The target is a universal stress protein from Halolamina.

Target sequence: MSEDGTPNGRPVLGTLLDPSGDSQARELSLALAREAGEPVRFLSPLRAPDTQGVSAPATPADGPPVRFACTERTAGTGRSPADIVAADATEVGADVVTLERPASESSGAGIRRGTTDRIVANSPVDTVVANGCGDLEGLASILVPVSGGPHTELTVRVARALAEHENAWIELFTVVPEDADADQRSEGAEHLAEARRCLGEFEEFDTWLYEADDPAAAIAEQSAYYDAVVIGAPTESRLKRIVFGSTPDSVDERVDIPVITAASK

Starting minibinder sequence: MKMTYEEVRDIIYEMIQQAFKEKKTADDEEKEELEELIERLHELWYEARFYYNSDDFPDSIVEKLFDLIELAKNR

The two are predicted to dock like this:
């Protein structure tokens, strides 16, 4: 396919569980596609009353090519939204799947969060999930915690895409223990250096080797001074609360700014 | 006194780290003072970023940094 016609190459697959909402998933998809020189495909795997017969979302004239797909809910299909997204991502050779978590206070949020989690778990390709809080427009600064895990390259790619789209500054941030010895500091410095290499020629960034004994607390505290956080998918429970919002047991660590989670496959 | 962006940034980083450390054991009044200091340090750092590649880093930013250093010492 040529660039003049239907999408060519590996599209960004924007998953819209609520096609009339999910504004962060839209912005994230456009930013990633623009950065990569890739088309965007939006998929609505759930039939919503507002999406029956709805035309594709408007695309800026100078933006990436956009295609919109919407699945029909029919009796007896048996296909879960996670299976629909995985099949579509495979069929079109998607570069990455984007999603947006529903707000915790909205009706039906628990069911749609479960759907979001299953889509991420079942995805055959990289996923990038927006937390649905705040606004991705007008970002001036992005905190990017890095720890040398498998998601570093995708995490930095997402941060760069947003920063270029919004003209934002990137803070590459790693936490080492208080009173870290030379080996621990060298390891932290290597994590920052790896992330810095992933930025390529992007120049509007700093690196910060931060000393603290609780990395999750440090990230949460520092996030208050940035417009957004882009972070690799957490395995530690305190970080999961930062990324996914409060658990049923906790209300103290809610983050009210955009948090974008990157999970490499 | 002439300073680079990186020298200003690194001092700000150290001051922010120290302020958060002190805040852990501060009473309510001291917490409020430390939070104000942290906010002003971030504001200065945002201003400084606009000059990250400048050959001639502004004296006014350096002066503001030393004002904050004195404020932190006199707490």
């Amino acid at each position: 396919m040529s660039e003049d016609g239907t999408p060519n190459g590996r599209p960004v697959l924007g998953t819209l569980l609520d096609p009339s909402g999910d504004s962060q998933a839209r912005e994230l998809s456009l930013a990633l596609a623009r950065e990569a020189g890739e088309p965007v495909r939006f998929l609505s795997p759930l039939r919503a009353p507002d999406t029956q017969g709805v035309s594709a979302p408007a695309t800026p004239a100078d933006g990436p090519p956009v295609r919109f797909a919407c699945t029909e809910r029919t009796a007896g299909t048996g296909r879960s939204p996670a299976d629909i997204v995985a099949a579509d991502a495979t069929e079109v050779g998607a570069d990455v799947v984007t999603l947006e978590r529903p707000a915790s206070e909205s009706s039906g949020a628990g069911i749609r969060r479960g759907t979001t989690d299953r889509i991420v778990a079942n995805s055959p390709v990289d996923t990038v999930v927006a937390n649905g809080c705040g606004d991705l427009e007008g970002l001036a600064s992005i905190l990017v915690p890095v720890s040398g895990g498998p998601h570093t390259e995708l995490t930095v790619r997402v941060a760069r895409a947003l920063a270029e789209h919004e003209n934002a500054w990137i803070e590459l941030f790693t936490v080492v223990p208080e009173d870290a010895d030379a080996d621990q500091r060298s390891e932290g410095a290597e994590h920052l250096a790896e992330a810095r290499r992933c930025l390529g020629e992007f120049e509007e960034f700093d690196t910060w080797l931060y000393e603290a004994d609780d990395p999750a607390a440090a990230i949460a505290e520092q996030s208050a001074y940035y417009d957004a956080v882009v972070i690799g998918a957490p395995t530690e429970s305190r970080l999961k609360r930062i990324v996914f919002g409060s658990t049923p047991d906790s209300v103290d660590e809610r983050v009210d700014i955009p948090v974008i989670t990157a999970a490499s496959k | 006194m002439k300073m680079t962006y990186e020298e200003v940034r690194d001092i700000i980083y150290e001051m922010i780290q120290q302020a958060f450390k002190e805040k852990k054991t501060a009473d309510d009044e001291e917490k409020e003072e430390l939070e104000e200091l942290i906010e002003r340090l971030h504001e200065l750092w945002y201003e400084a970023r606009f000059y990250y590649n400048s050959d001639d880093f502004p004296d006014s930013i350096v002066e503001k940094l030393f004002d904050l250093i004195e404020l932190a010492k006199n707490r």

All structures here are computed models, so read every effect on binding as a prediction rather than a measurement.

What happens when the starting binder receives E36D, H42Y and Y51F? The combination is predicted to be beneficial and becomes the current lead. In the binder's second helix, His42 rests against target Tyr225. Tyr42 keeps that contact, adds packing on Tyr226 and hydrogen-bonds to Gln222, although binder Trp45 loses its hold on Tyr226. Positions 36 and 51 make no lasting target contact, so the longer, hydroxyl-tipped ring at 42 is the likeliest contributor, though it is not tested alone.

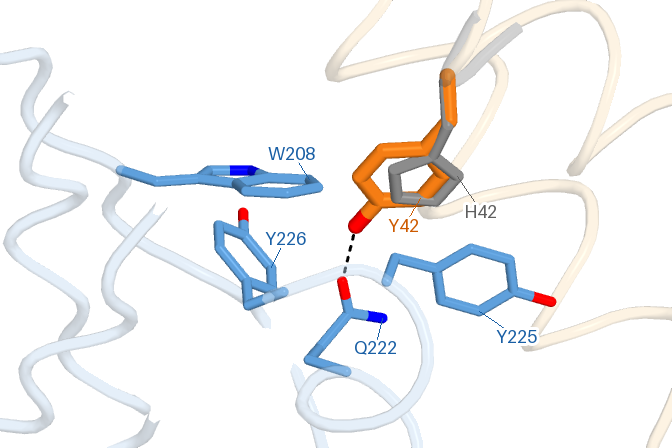
H42Y is shown near target Trp208, Gln222, Tyr225 and Tyr226, with the old side chain gray, the new one orange and target residues blue. Dashes in these pictures mark polar contacts in a single prediction; the discussion ignores those that don't recur across predictions.

How does the current lead respond to K23A, E32A and Y42F? These mutations are predicted to be strongly deleterious. The binder docks differently, with Phe42 lying against target Trp169 and Asp206, away from Gln222, Tyr225 and Tyr226. Phenylalanine lacks the hydroxyl that can bond to Gln222, which may help explain the shift. Neither alanine site has a steady target contact, but indirect effects remain possible.

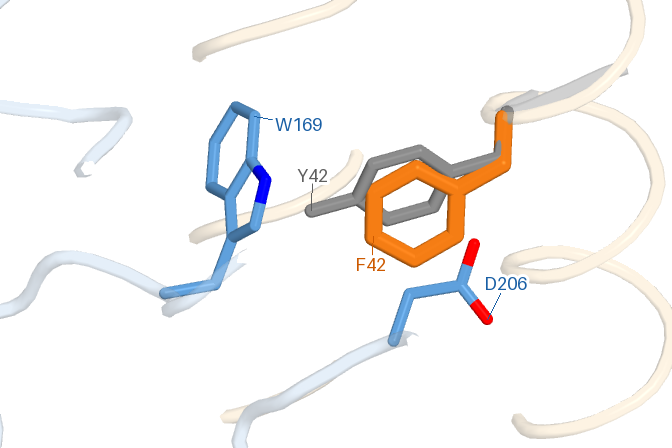
Y42F appears with target Trp169 and Asp206, the old binder overlaid on the new pose.

What about Y46F with R49W? The pair is predicted to be severely damaging, and no reliable binding arrangement emerges. In the current lead's second helix, Tyr46 hydrogen-bonds to the backbone of target Tyr225, while Arg49 lies against Trp169. Removing a hydroxyl and replacing a flexible, charged chain with a bulky ring could each be costly.

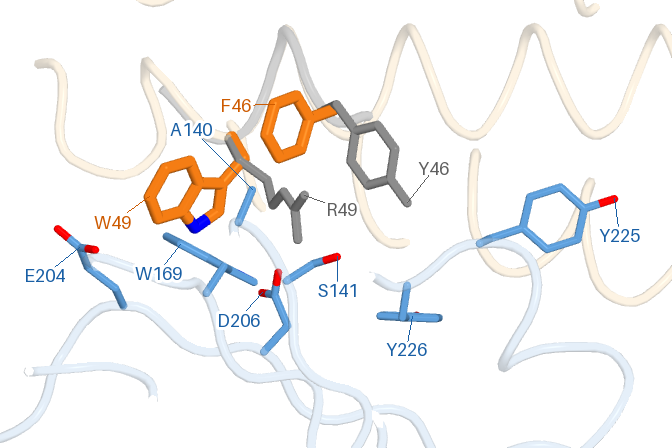
R49W and Y46F are overlaid on the earlier pose, near target Trp169, Glu204, Asp206, Tyr225 and Tyr226.

Where do Y42R, R49H and Y52V take the design? Together they are predicted to be deleterious, and the binder reorients. Arg42 leaves the target's tyrosine pair for Trp169, the Phe205 backbone and a salt bridge with Asp206. His49 moves the opposite way, from Trp169 to Tyr225 and Tyr226, hydrogen-bonding to Asp227 and the Ala224 backbone. In the binder's loop, Val52 loses the tyrosine's contacts with target Trp169 and Glu204. The relocated arginine may favor a new, less suitable placement.

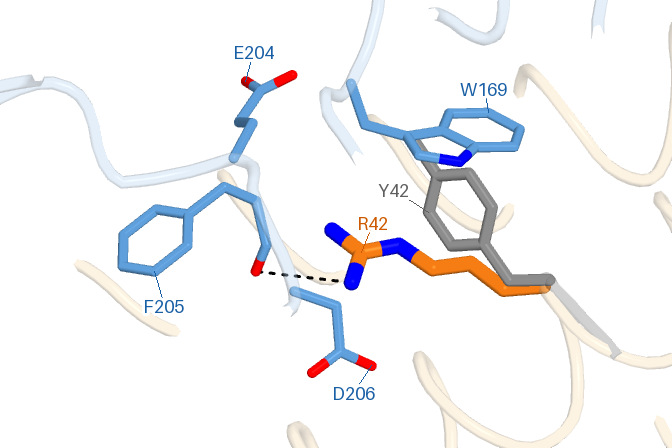
Y42R is drawn with target Trp169, Glu204, Phe205 and Asp206, the old binder overlaid on the new pose.

What follows from Y5W and E39M? The predicted effect is damaging. In the binder's first helix, Trp5 still lies against target Asp206 but lacks the hydrogen bond made by Tyr5. Met39 gives up the glutamate's faint contact with target Tyr225, and binder Tyr52 stops packing on Glu204. A tyrosine hydroxyl may be better placed for the Asp206 carboxylate than the nitrogen of tryptophan's larger ring.

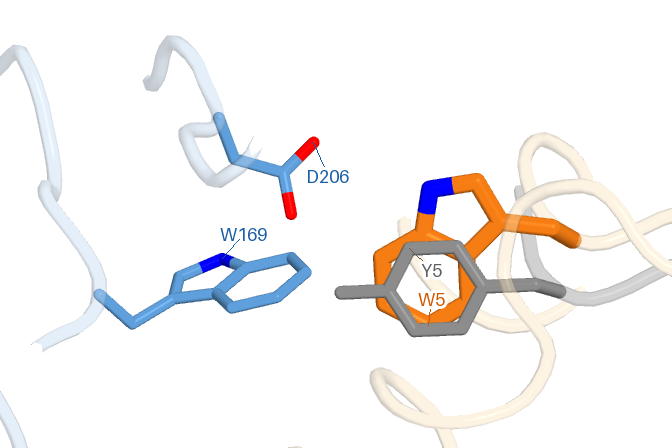
Y5W is shown beside target Trp169 and Asp206.

How do F20H and R49W fare together? This design is predicted to be highly deleterious, and its placement on the target is uncertain. Phe20, in the binder's first helix, normally covers target Glu221 and Tyr225, and histidine offers a smaller, more polar surface. R49W again removes the arginine beside target Trp169. Its presence in two very poor designs casts suspicion on it without isolating it.

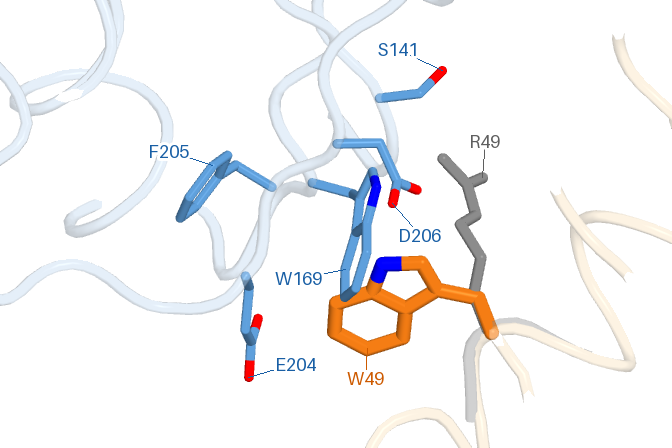
R49W is overlaid on the earlier pose, near target Ser141, Trp169, Glu204, Phe205 and Asp206.

What do R9P, Y13D and E39T do? They are predicted to be very damaging. In the current lead's first helix, Arg9 forms a salt bridge with target Asp206, while Tyr13 packs on Trp208 and Glu171 and hydrogen-bonds to the latter. The mutant settles elsewhere, with Pro9 grazing target Ser107 and Gly108, Asp13 against Ile111 and Thr39 against Arg73. Proline probably disturbs the helix, and aspartate would bring negative charge to an already acidic patch.

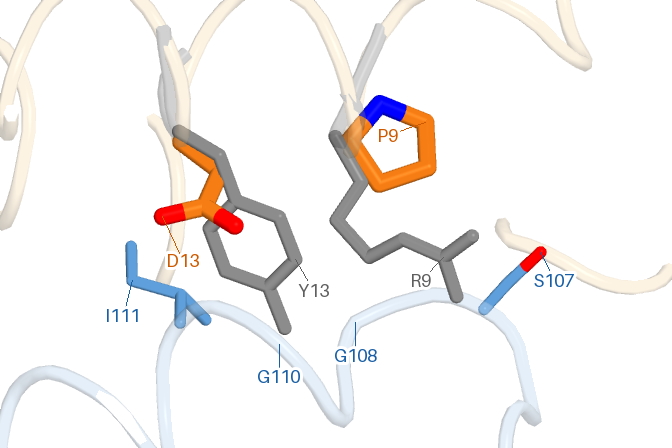
Y13D and R9P appear with target Ser107, Gly108, Gly110 and Ile111, the old binder overlaid on the new pose.

What is the effect of Q17K, E39D and R49K? The set is predicted to be strongly deleterious, leaving no trustworthy model of the complex. Binder Gln17 ordinarily packs on target Tyr210 and Glu211 and hydrogen-bonds to the Glu211 backbone, a fit lysine may not reproduce. Lys49 retains the charge but lacks arginine's flat end, which suits a ring such as target Trp169. Asp39 shortens a side chain that only brushes the target.

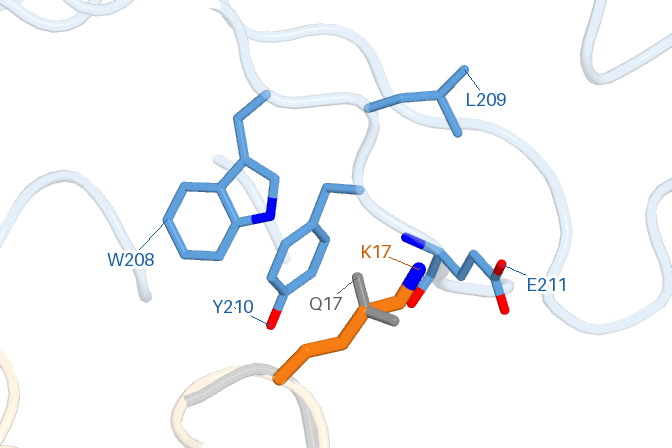
Q17K is overlaid on the earlier pose, beside target Trp208, Leu209, Tyr210 and Glu211.

Suppose the mutations are K24P and R49V? Their predicted effect is severely damaging, and the binder finds no convincing position. Lys24, in the binder's first helix, forms a salt bridge with Glu178 in a target loop. Proline removes that charge and may distort the helix, while valine at 49 has much less reach toward target Trp169.

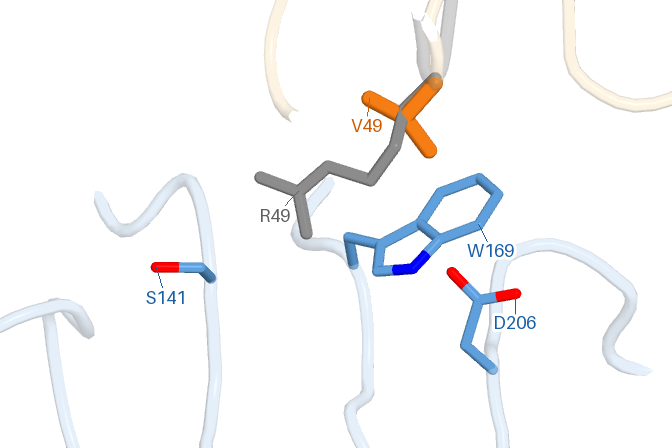
R49V is overlaid on the earlier pose, near target Ser141, Trp169 and Asp206.

And Y5F combined with E39D? This pair is predicted to be highly deleterious, with no dependable docking. Phe5 cannot make the tyrosine's hydrogen bond to target Asp206, echoing the loss seen with Trp5. However, both designs also replace binder Glu39. Its slight contact with target Tyr225 explains little, but aspartate is a poor helix former and may contribute.

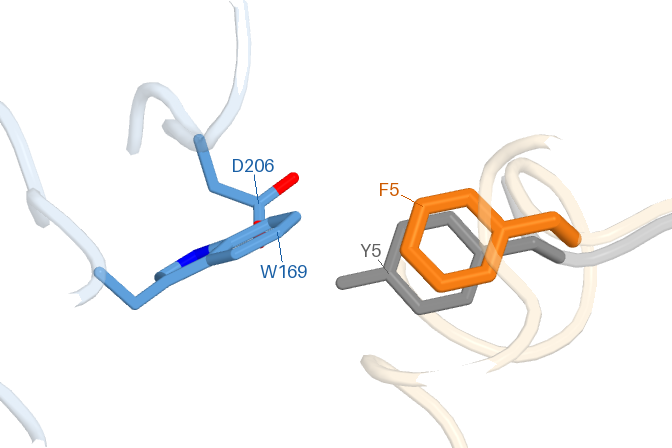
Y5F is overlaid on the earlier pose, beside target Trp169 and Asp206.

What comes of W45Y and Y46R? These second-helix mutations are predicted to be advantageous, and the design becomes the current lead. Trp45 only skims target Glu171 and Asp206, whereas Tyr45 hydrogen-bonds to both and packs on Trp169 and Glu171. Arg46 preserves the hydrogen bond to the target's Tyr225 backbone, and binder Tyr42 gains contact with Trp208. A slimmer ring with a hydroxyl plausibly fits between the two carboxylates, though the added positive charge at 46 may also help.

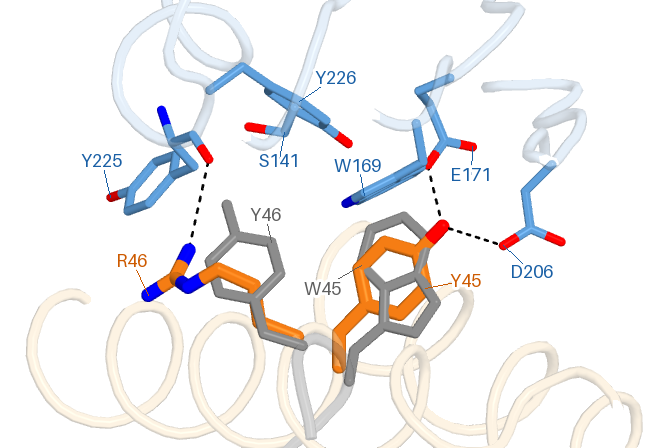
W45Y and Y46R are shown with target Trp169, Glu171, Asp206, Tyr225 and Tyr226.

How does this lead take Y45H and R49I? The change is predicted to be deleterious. His45 keeps a hydrogen bond to target Asp206 but loses Glu171 and Trp169. Ile49 still touches Trp169, yet cannot form the salt bridges that Arg49 now makes with target Glu204 and Asp206. Both replacements are shorter, and the lost polar contacts probably account for the decline.

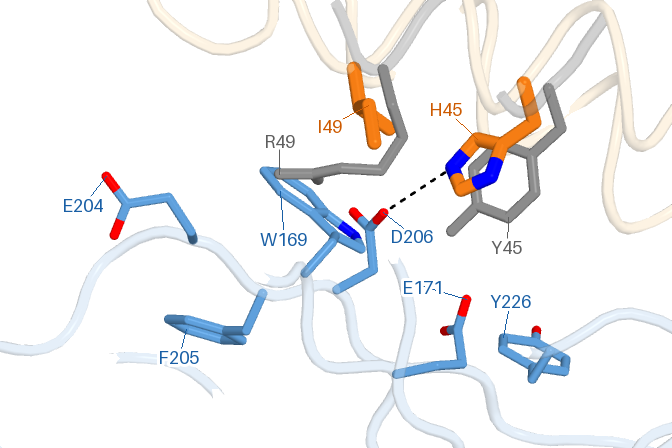
Y45H and R49I appear near target Trp169, Glu171, Glu204, Asp206 and Tyr226.

What if the first helix carries R9E and I16M? The result is predicted to be very damaging, and the binding geometry becomes unreliable. Glu9 puts a negative charge where arginine pairs with target Asp206, so repulsion is a likely cause. Met16 also replaces the branched isoleucine resting on target Trp208, and the two effects cannot be separated.

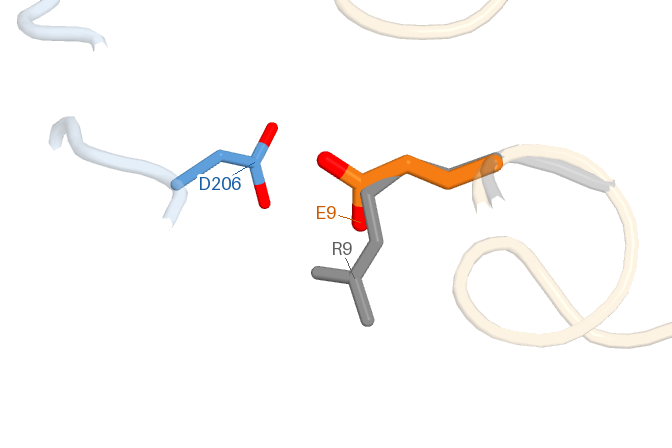
R9E is overlaid on the earlier pose, beside target Asp206.

How does a design with Y13L, I16M and Y42D compare? It is predicted to be strongly deleterious. Leu13 still meets target Trp208 but loses contact with Glu171 and the hydrogen bond to the Thr207 backbone. Met16 only grazes Trp208, and Asp42 retains just Tyr225, giving up Trp208, Gln222 and Tyr226. Binder Phe20 gains packing on target Gln222, and binder Lys21 a salt bridge with Glu178, but these apparently cannot offset the thinner cover around Trp208.

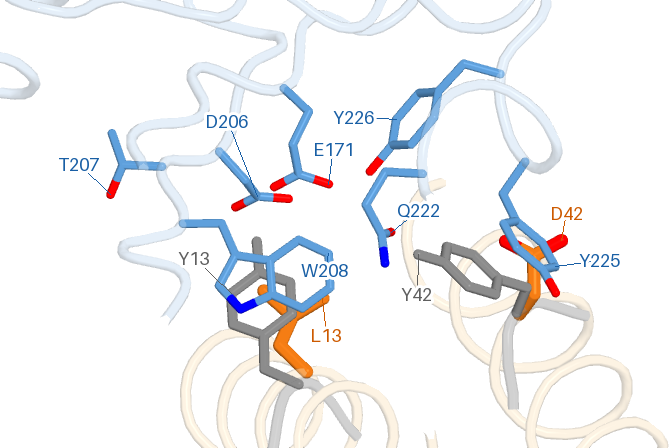
Y13L and Y42D are drawn with target Glu171, Thr207, Trp208, Gln222, Tyr225 and Tyr226.

What do Q17D and Y52H bring? The prediction is that they are damaging. Asp17 keeps the contact with target Tyr210 and the hydrogen bond to the Glu211 backbone, but loses packing on Glu211 and sets a negative charge beside it. That repulsion may outweigh a new salt bridge from binder Lys21 to Glu211. His52 retains the hydrogen bond to target Glu204 while shifting its packing from that residue to Trp169.

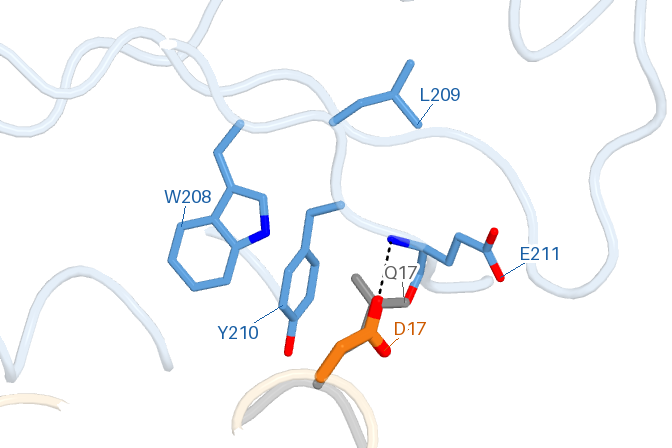
Q17D is shown beside target Trp208, Leu209, Tyr210 and Glu211.

What happens with Q17N, Y42H and D55E? The combination is predicted to be neutral, and the current lead stays. Asn17 reproduces the glutamine's contacts without aspartate's charge, and binder Lys21 again pairs with target Glu211. His42 now matches the tyrosine, packing on target Trp208, Tyr225 and Tyr226 and hydrogen-bonding to Gln222. Either polar ring therefore seems workable in this background. Position 55, in a binder loop, makes no lasting target contact.

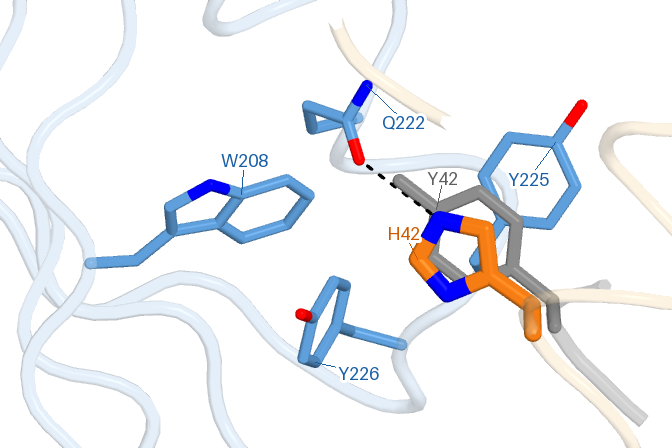
Y42H appears with target Trp208, Gln222, Tyr225 and Tyr226.

What about R49Y paired with Y52F? These mutations are predicted to be deleterious. Tyr49 packs on target Trp169 and Asp206 and hydrogen-bonds to the Phe205 backbone, but both of the arginine's salt bridges disappear. Phe52 touches target Glu204 without hydrogen-bonding, and binder Arg9 loses its packing on Asp206. Ring contacts seem a poor exchange for charge and hydrogen bonds along this acidic edge.

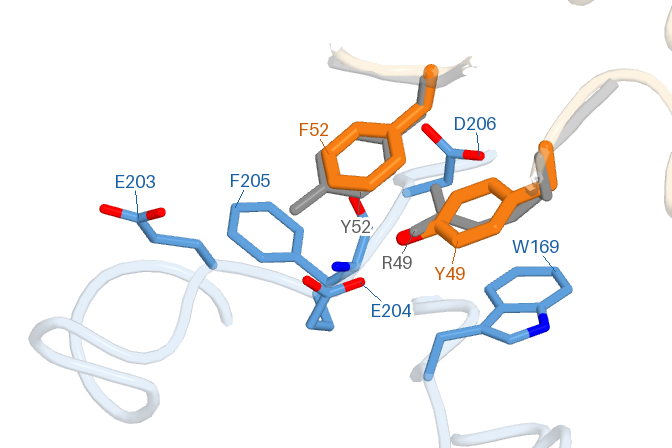
R49Y and Y52F are shown near target Trp169, Glu203, Glu204, Phe205 and Asp206.

The best design overall carries E36D, H42Y, W45Y, Y46R and Y51F. It has a confidently modeled interface and is predicted to bind far better than the starting binder.

Final sequence: MKMTYEEVRDIIYEMIQQAFKEKKTADDEEKEELEDLIERLYELYREARFFYNSDDFPDSIVEKLFDLIELAKNR

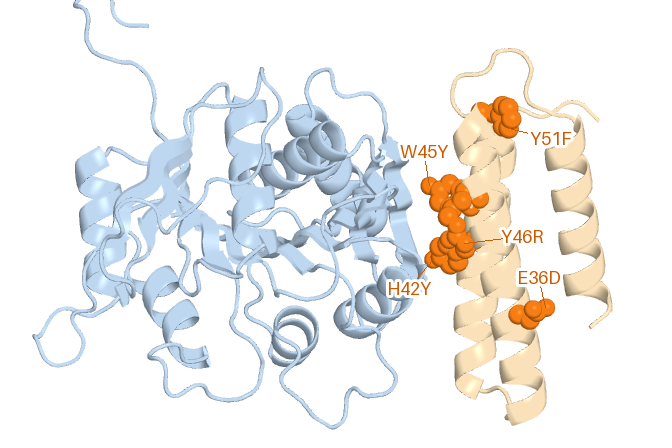
The final complex shows the target in pale blue, the binder in pale orange and the side chains that differ from the start as orange spheres.

The predictions favor a binder that covers this target's aromatic residues while supplying positive charges and hydrogen-bond donors to the acids around them. Binder Tyr13, Ile16 and Phe20 cover target Trp208 and Tyr225, joined by a polar ring at 42, tyrosine or histidine, that also reaches Gln222. Binder tyrosines at 5, 13, 45 and 52 hydrogen-bond to target Glu171, Glu204 and Asp206. Arginine is favored at binder positions 9 and 49 for salt bridges, with Arg49 also lying on target Trp169, while binder Lys24 pairs with Glu178. Backbone hydrogen bonds complete the interface, from a neutral amide at binder position 17 to target Glu211 and from binder Arg46 to Tyr225.

The models argue against acidic residues at binder positions 9, 13, 17 and 42, prolines in the first helix, swapping interface tyrosines for phenylalanine, and replacing Arg49, even with lysine. Because every design combines mutations, these preferences are inferred from patterns across designs.